Q: What is the target, and where does the binder sit on it? Here are the starting sequences.

Target: MQYFQDSNGGRFWALDDDVIVRETPAGLEFFDPAGGQHETIPKTLVRVDSLPEPKPAVPQVVSRFQGREAMWQTEYKDRSLFEASEAIIRDSNTPAMYRRAWDELQEFKRDSEMLIAITNMLELTDEDLDKLFILAASIKV

Binder: SEEEEREARREFRRELMVLVKKYKELMAQAESPEEKERLIREFEREVIEAWKKNEEVRGLSGLNEEDVMRIAQFMSFFLQMASRLQ

Predicted structure:
């Protein structure tokens, strides 16, 4: 297999080893072994050594217990991520409706309104959330 | 597809992060309650516009305008609190 990525940071391509690749001033051109050109393959492809490893499927929903326990086990500055989130929720100025919504979550959904808001306010990256949900899904009771 | 929807949500979340960082700094520099209130309204408007941009381009499914308004209001409340507790 020969591997390429679109120079736009786009899709990865895998081509058979018998595909002939020629470099031109306009970009890469691709031919079958008989000499026919594959004109539909983008000239903007750049050769790479391998395809990226497939990422494990990241859970998008975990149970209330799994989510809360994963946050307890996750460090955030000088405390747990759960305690950092609770500090926001338990602040005396936080409207009671938001506090009830947090307390009554039955599942941790990565794309829920509450979780998006809290995790953005704590400045968690997408990578941080990936790790959090992977950890949560591994917790059994 | 679910993968396209997931990527669109990641992009929306990244845009929200940019807005949060911007408005945390602006709120810290604000000199009056009136300026802080204006910044909060602008933040909420920018959150809605970020969602509309991503919905048009990426087709964010699962979040409707009411959901995004709740996100914006929740986040704007915490921005206001953060500026008072510095």
């Amino acid at each position: 297999m020969q591997y390429f990525q679109d120079s736009n940071g786009g899709r990865f391509w895998a081509l058979d080893d018998d595909v002939i690749v020629r470099e031109t001033p306009a970009g890469l051109e691709f031919f079958d072994p008989a000499g026919g050109q594959h004109e539909t393959i983008p000239k903007t492809l750049v050769r790479v050594d391998s395809l990226p490893e497939p990422k494990p499927a990241v859970p998008q929903v975990v149970s209330r217990f799994q989510g809360r326990e994963a946050m307890w086990q996750t460090e955030y500055k000088d405390r747990s991520l759960f305690e950092a989130s609770e500090a926001i929720i338990r602040d005396s100025n936080t409207p009671a409706m938001y506090r009830r919504a947090w307390d009554e979550l039955q599942e941790f959904k990565r794309d829920s309104e509450m979780l998006i808001a809290i995790t953005n306010m704590l400045e968690l990256t997408d990578e941080d959330l990936d790790k959090l949900f992977i950890l949560a899904a591994s917790i059994k009771v | 597809s679910e993968e396209e929807e997931r990527e669109a949500r990641r992009e929306f979340r990244r845009e929200l992060m940019v807005l949060v960082k911007k408005y945390k700094e602006l709120m810290a520099q604000a000199e009056s309650p009136e300026e802080k209130e204006r910044l909060i309204r602008e933040f909420e408007r920018e959150v809605i516009e970020a969602w509309k941009k991503n919905e048009e381009v990426r087709g964010l499914s699962g979040l409707n305008e009411e959901d995004v308004m709740r996100i914006a209001q929740f986040m704007s409340f915490f921005l206001q609190m953060a500026s008072r507790l510095q």

A: The target is a tail fiber assembly protein. The 86-residue helical minibinder lies against a site made of helices and loops, roughly from target A87 to D130. All structures and outcomes here come from computational prediction of the interface, not from measurement.

Q: Each round builds on the best version so far, the working design. What does the binder substitution R13->A do?

A: R13, in helix 1, hydrogen-bonds to target T119 and the L124 backbone, forms a salt bridge with D126, and touches N120 and L129. Alanine is predicted to weaken binding greatly, leaving no reliable bound arrangement. A methyl group presumably cannot replace that polar network.

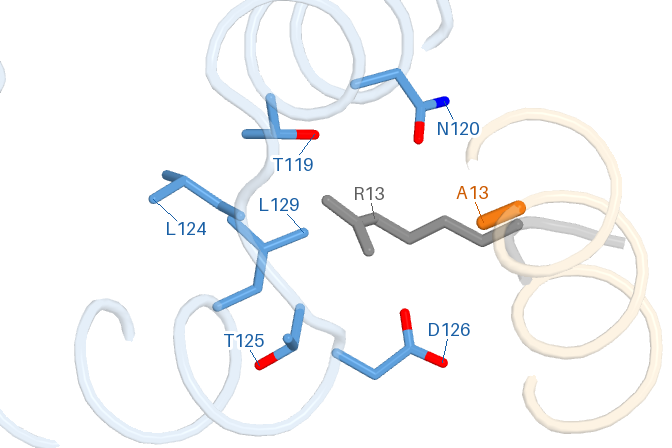
R13->A near target T119, L124 and D126, with the old side chain gray, the new one orange and target residues blue. Only one of the repeated predictions is pictured each time, with dashes for its possible hydrogen bonds; the discussion ignores those that don't recur across predictions.

Q: What about R13->M + R70->K?

A: Alongside R13, this changes R70 in helix 3, which pairs with target E113. Predicted binding weakens sharply, and the binder's placement is uncertain. Methionine offers length without arginine's charge or hydrogen-bond donors, a likely cause, though lysine's share cannot be separated.

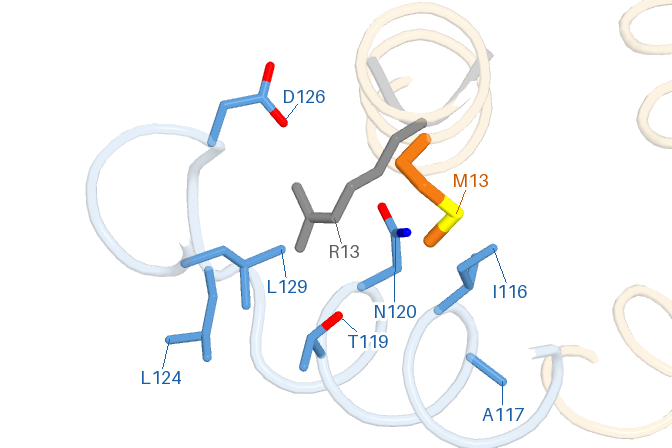
R13->M, overlaid on the earlier pose, near target T119, N120 and D126.

Q: And L16->F + F74->V?

A: L16 only grazes target I116 and N120, while F74 nestles against target Y98, M114, A117 and I118. The pair is predicted to weaken binding severely, with no dependable complex. Valine may underfill that hydrophobic patch, but added bulk at binder position 16 could also matter.

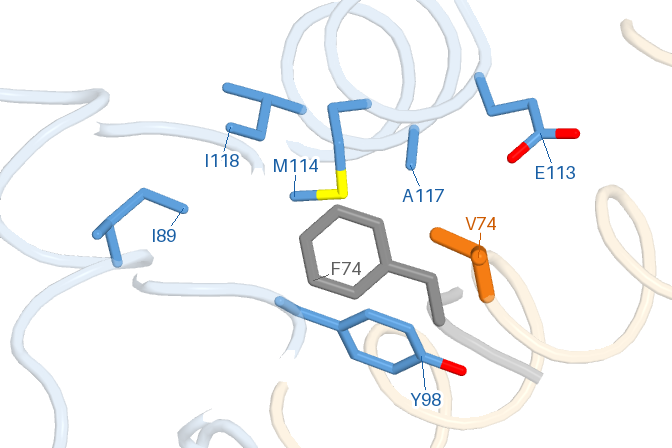
F74->V beside target Y98, M114, A117 and I118.

Q: What happens with F74->E alone?

A: This removes the same ring from the same patch. Modelled binding is far weaker, and the binder finds no clear position. Placing a charge among nonpolar side chains is probably costly, on top of losing the ring.

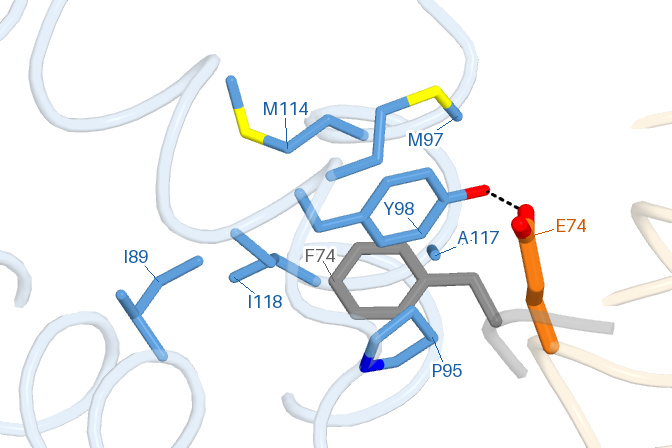
F74->E beside target P95, Y98, M114 and I118.

Q: How does F78->W fare?

A: F78, a turn along helix 3, rests on target I88 and M121. Tryptophan is predicted to weaken binding, so the starting sequence remains the working design. No trustworthy pose emerges, but the larger ring may be hard to accommodate.

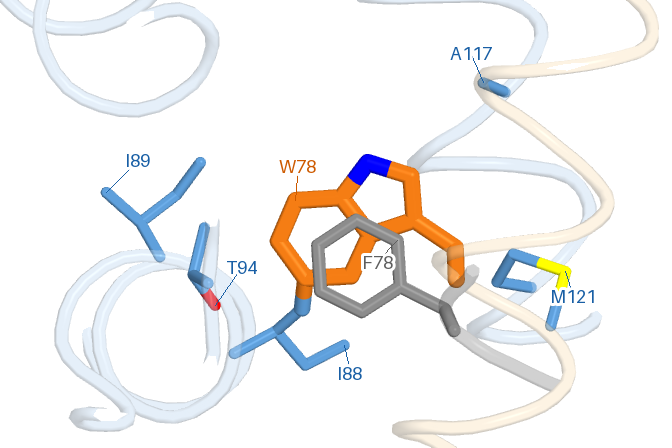
F78->W near target I88, A117 and M121.

Q: What about D67->Q + M81->I?

A: Both are in helix 3: D67 lies against the similarly charged target E113, and M81 touches target D91. Together they are predicted to strengthen binding, and both join the working design. Q67 just brushes E113, while I81 keeps the D91 contact. Relief of charge repulsion is plausible, although neither substitution is tested alone.

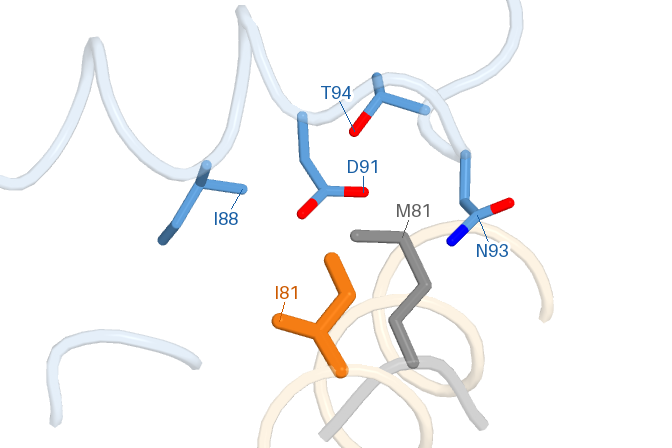
M81->I near target I88, D91 and N93.

Q: And A82->L?

A: A82, in helix 3, has no consistent target contact. Leucine is predicted to strengthen binding greatly and is kept. It reaches target I88 and M121, probably extending the hydrophobic interface across a gap alanine cannot span.

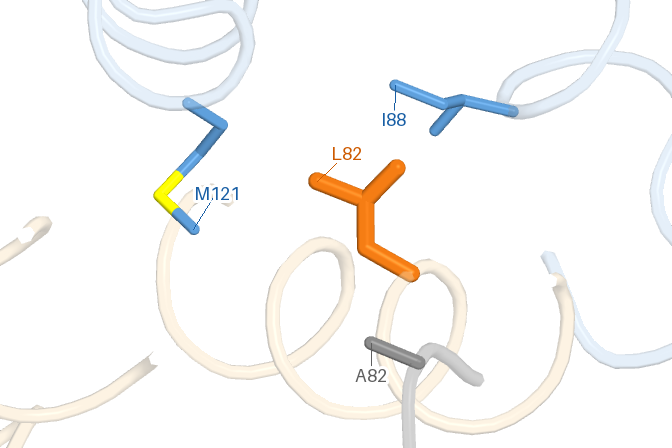
A82->L beside target I88 and M121.

Q: What does L85->Q do?

A: L85, at the end of helix 3, touches target A87. Predicted binding is essentially unchanged, so leucine stays. Glutamine hydrogen-bonds to target D91 and the A87 backbone, perhaps merely replacing bonds to water.

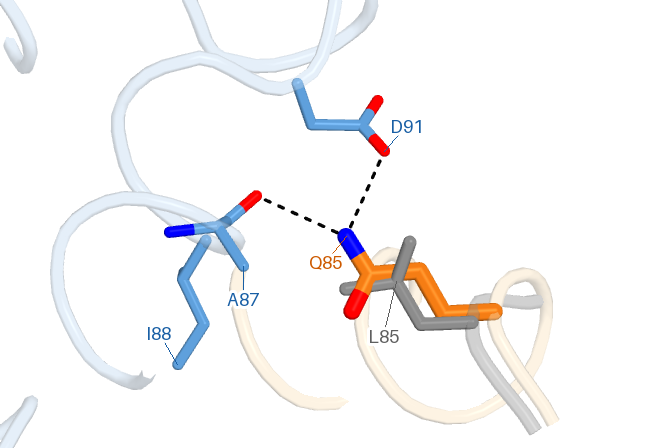
L85->Q near target A87, I88 and D91.

Q: And the combination L63->Y + L85->Q?

A: L63 sits in a loop without lasting target contact, and L85 again starts against target A87. Modelled binding holds about level, and neither is kept. Y63 hydrogen-bonds to the target D111 backbone and touches I116, while Q85 loses steady contact. Evidently, new contacts need not bring a gain.

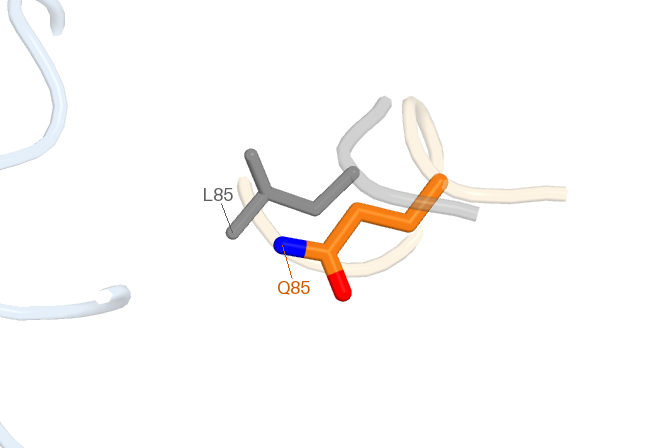
L85->Q, with the old binder overlaid on the new pose and no target residue close enough to draw.

Q: What happens with L82->N?

A: L82 lies against target I88 and M121. Asparagine is predicted to weaken binding greatly. It holds neither contact, supporting the idea that this position needs nonpolar reach, which both alanine and asparagine lack.

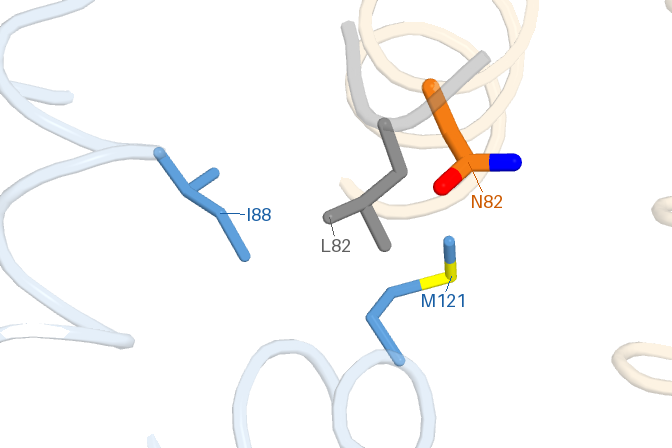
L82->N beside target I88 and M121.

Q: How about K21->R + I71->L?

A: K21, in helix 1, touches target E123; I71, in helix 3, meets target E113 and I116. Binding is predicted to weaken. Yet R21 gains a salt bridge with E123 and L71 adds target A117, so these contacts do not explain the result.

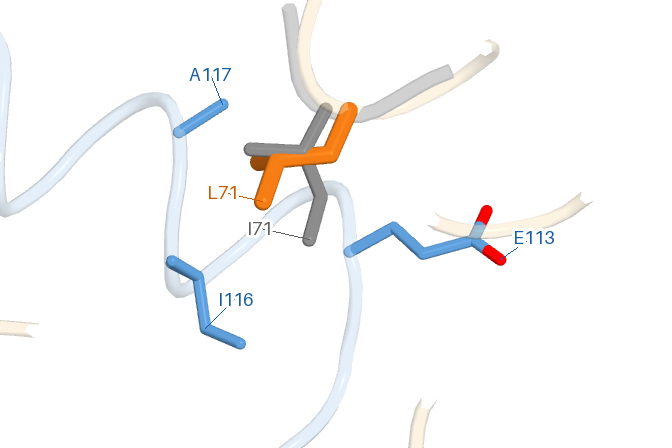
I71->L near target E113, I116 and A117.

Q: And R10->G + I71->L?

A: I71 starts as before, while R10, in helix 1, pairs with target D130, touches D126 and sits near the like-charged R110. This round is also predicted to weaken binding. Glycine loses the salt bridge and may loosen the helix. However, L71, again reaching target A117, appears in both rounds and could contribute.

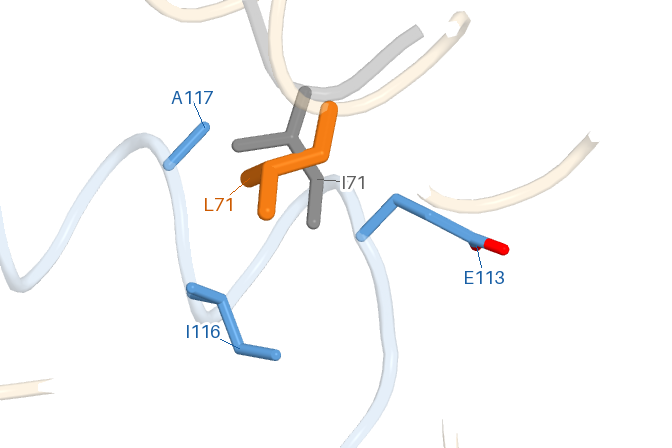
I71->L beside target E113, I116 and A117.

Q: What does F77->E + F78->I do?

A: In helix 3, F77 contacts target P95 and Y98, and F78 now contacts target I88, M114, A117, I118 and M121. The pair is predicted to strengthen binding and enters the working design. E77 retains P95, and I78 retains all but M114. Elsewhere, binder R10 gains a salt bridge to target D126. Compact isoleucine may fit where tryptophan seems too bulky, but the credit cannot be divided.

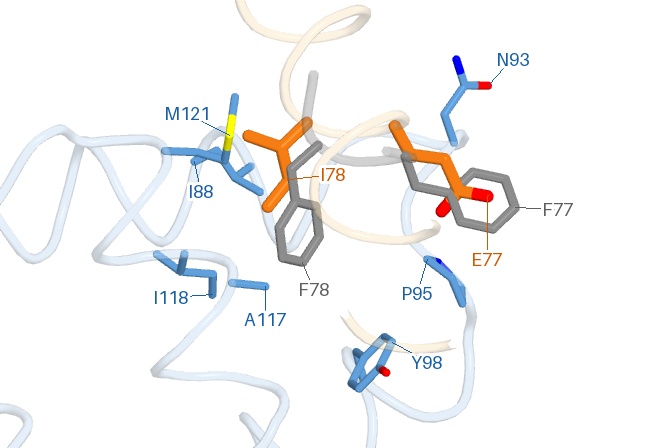
F77->E + F78->I near target I88, P95, Y98 and M121.

Q: What about L19->I + G62->K?

A: Neither L19 in helix 1 nor G62 in a loop steadily touches the target. Computed binding hardly moves, and the working design stands. I19 still makes no contact and K62 only skims target D111, so both are probably peripheral.

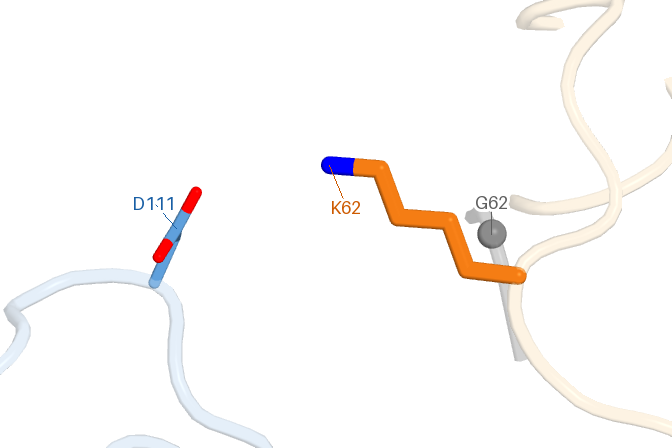
G62->K near target D111, with the old binder overlaid on the new pose.

Q: And I81->R?

A: I81 rests against target D91 and N93. Arginine is predicted to weaken binding, despite a salt bridge with target D91 and hydrogen bonds to T94 and the I88 backbone. Binder R10 loses its salt bridge to target D126, so shifts elsewhere, or the cost of shedding water, may outweigh those gains.

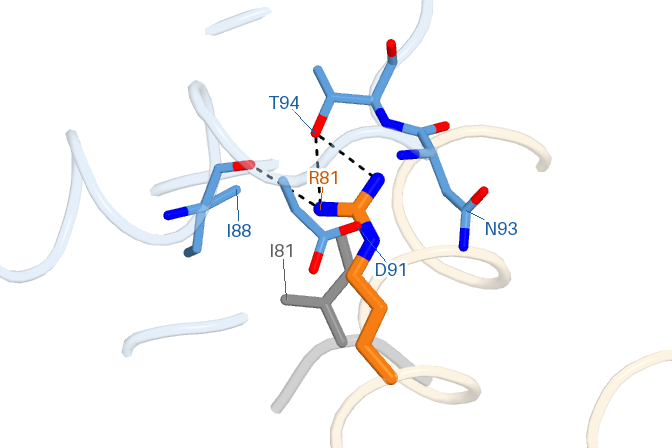
I81->R near target I88, D91, N93 and T94.

Q: How does M17->D + M75->D fare?

A: M17, in helix 1, lies along the target loop at E123, L124 and T125; M75, in helix 3, covers target A117 and M121. Predicted binding weakens drastically, with no credible pose. Aspartate could be repelled by E123 at one position and poorly suited to nonpolar surroundings at the other.

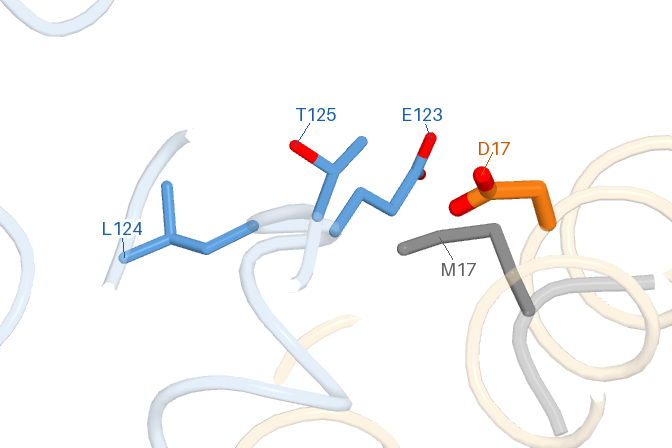
M17->D, overlaid on the earlier pose, near target E123, L124 and T125.

Q: Which design comes out best overall?

A: The one carrying D67->Q + F77->E + F78->I + M81->I + A82->L. It is predicted to bind far more strongly than the start, with a confidently modelled interface.

Its sequence: SEEEEREARREFRRELMVLVKKYKELMAQAESPEEKERLIREFEREVIEAWKKNEEVRGLSGLNEEQVMRIAQFMSEILQILSRLQ

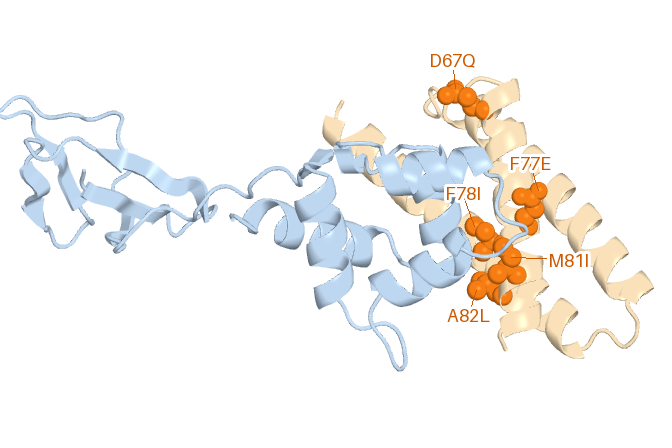
The final complex, with the target pale blue, the binder pale orange and side chains that differ from the start as orange spheres.

Q: So what does this target want from a binder?

A: The predictions favor a hydrophobic face on helix 3 covering target I88, Y98, A117, I118 and M121. On the binder, that means phenylalanine at 74, a moderately sized nonpolar residue at 78 and leucine at 82, probably supported by I71, M75 and I81.

They also favor positive side chains on helix 1 facing the target's acidic stretch. Binder R13 bonds to target T119 and the L124 backbone, binder R10 pairs with target D126 and D130, and binder K24, never varied, pairs with target E123. Opposite target E113, the favored design has neutral Q67 and positive R70.

The predictions argue against removing binder R13, putting polar or charged groups into the hydrophobic patch, or enlarging position 78. They also suggest caution about adding hydrogen bonds and salt bridges at the rim, which at binder positions 81 and 85 bring no predicted gain.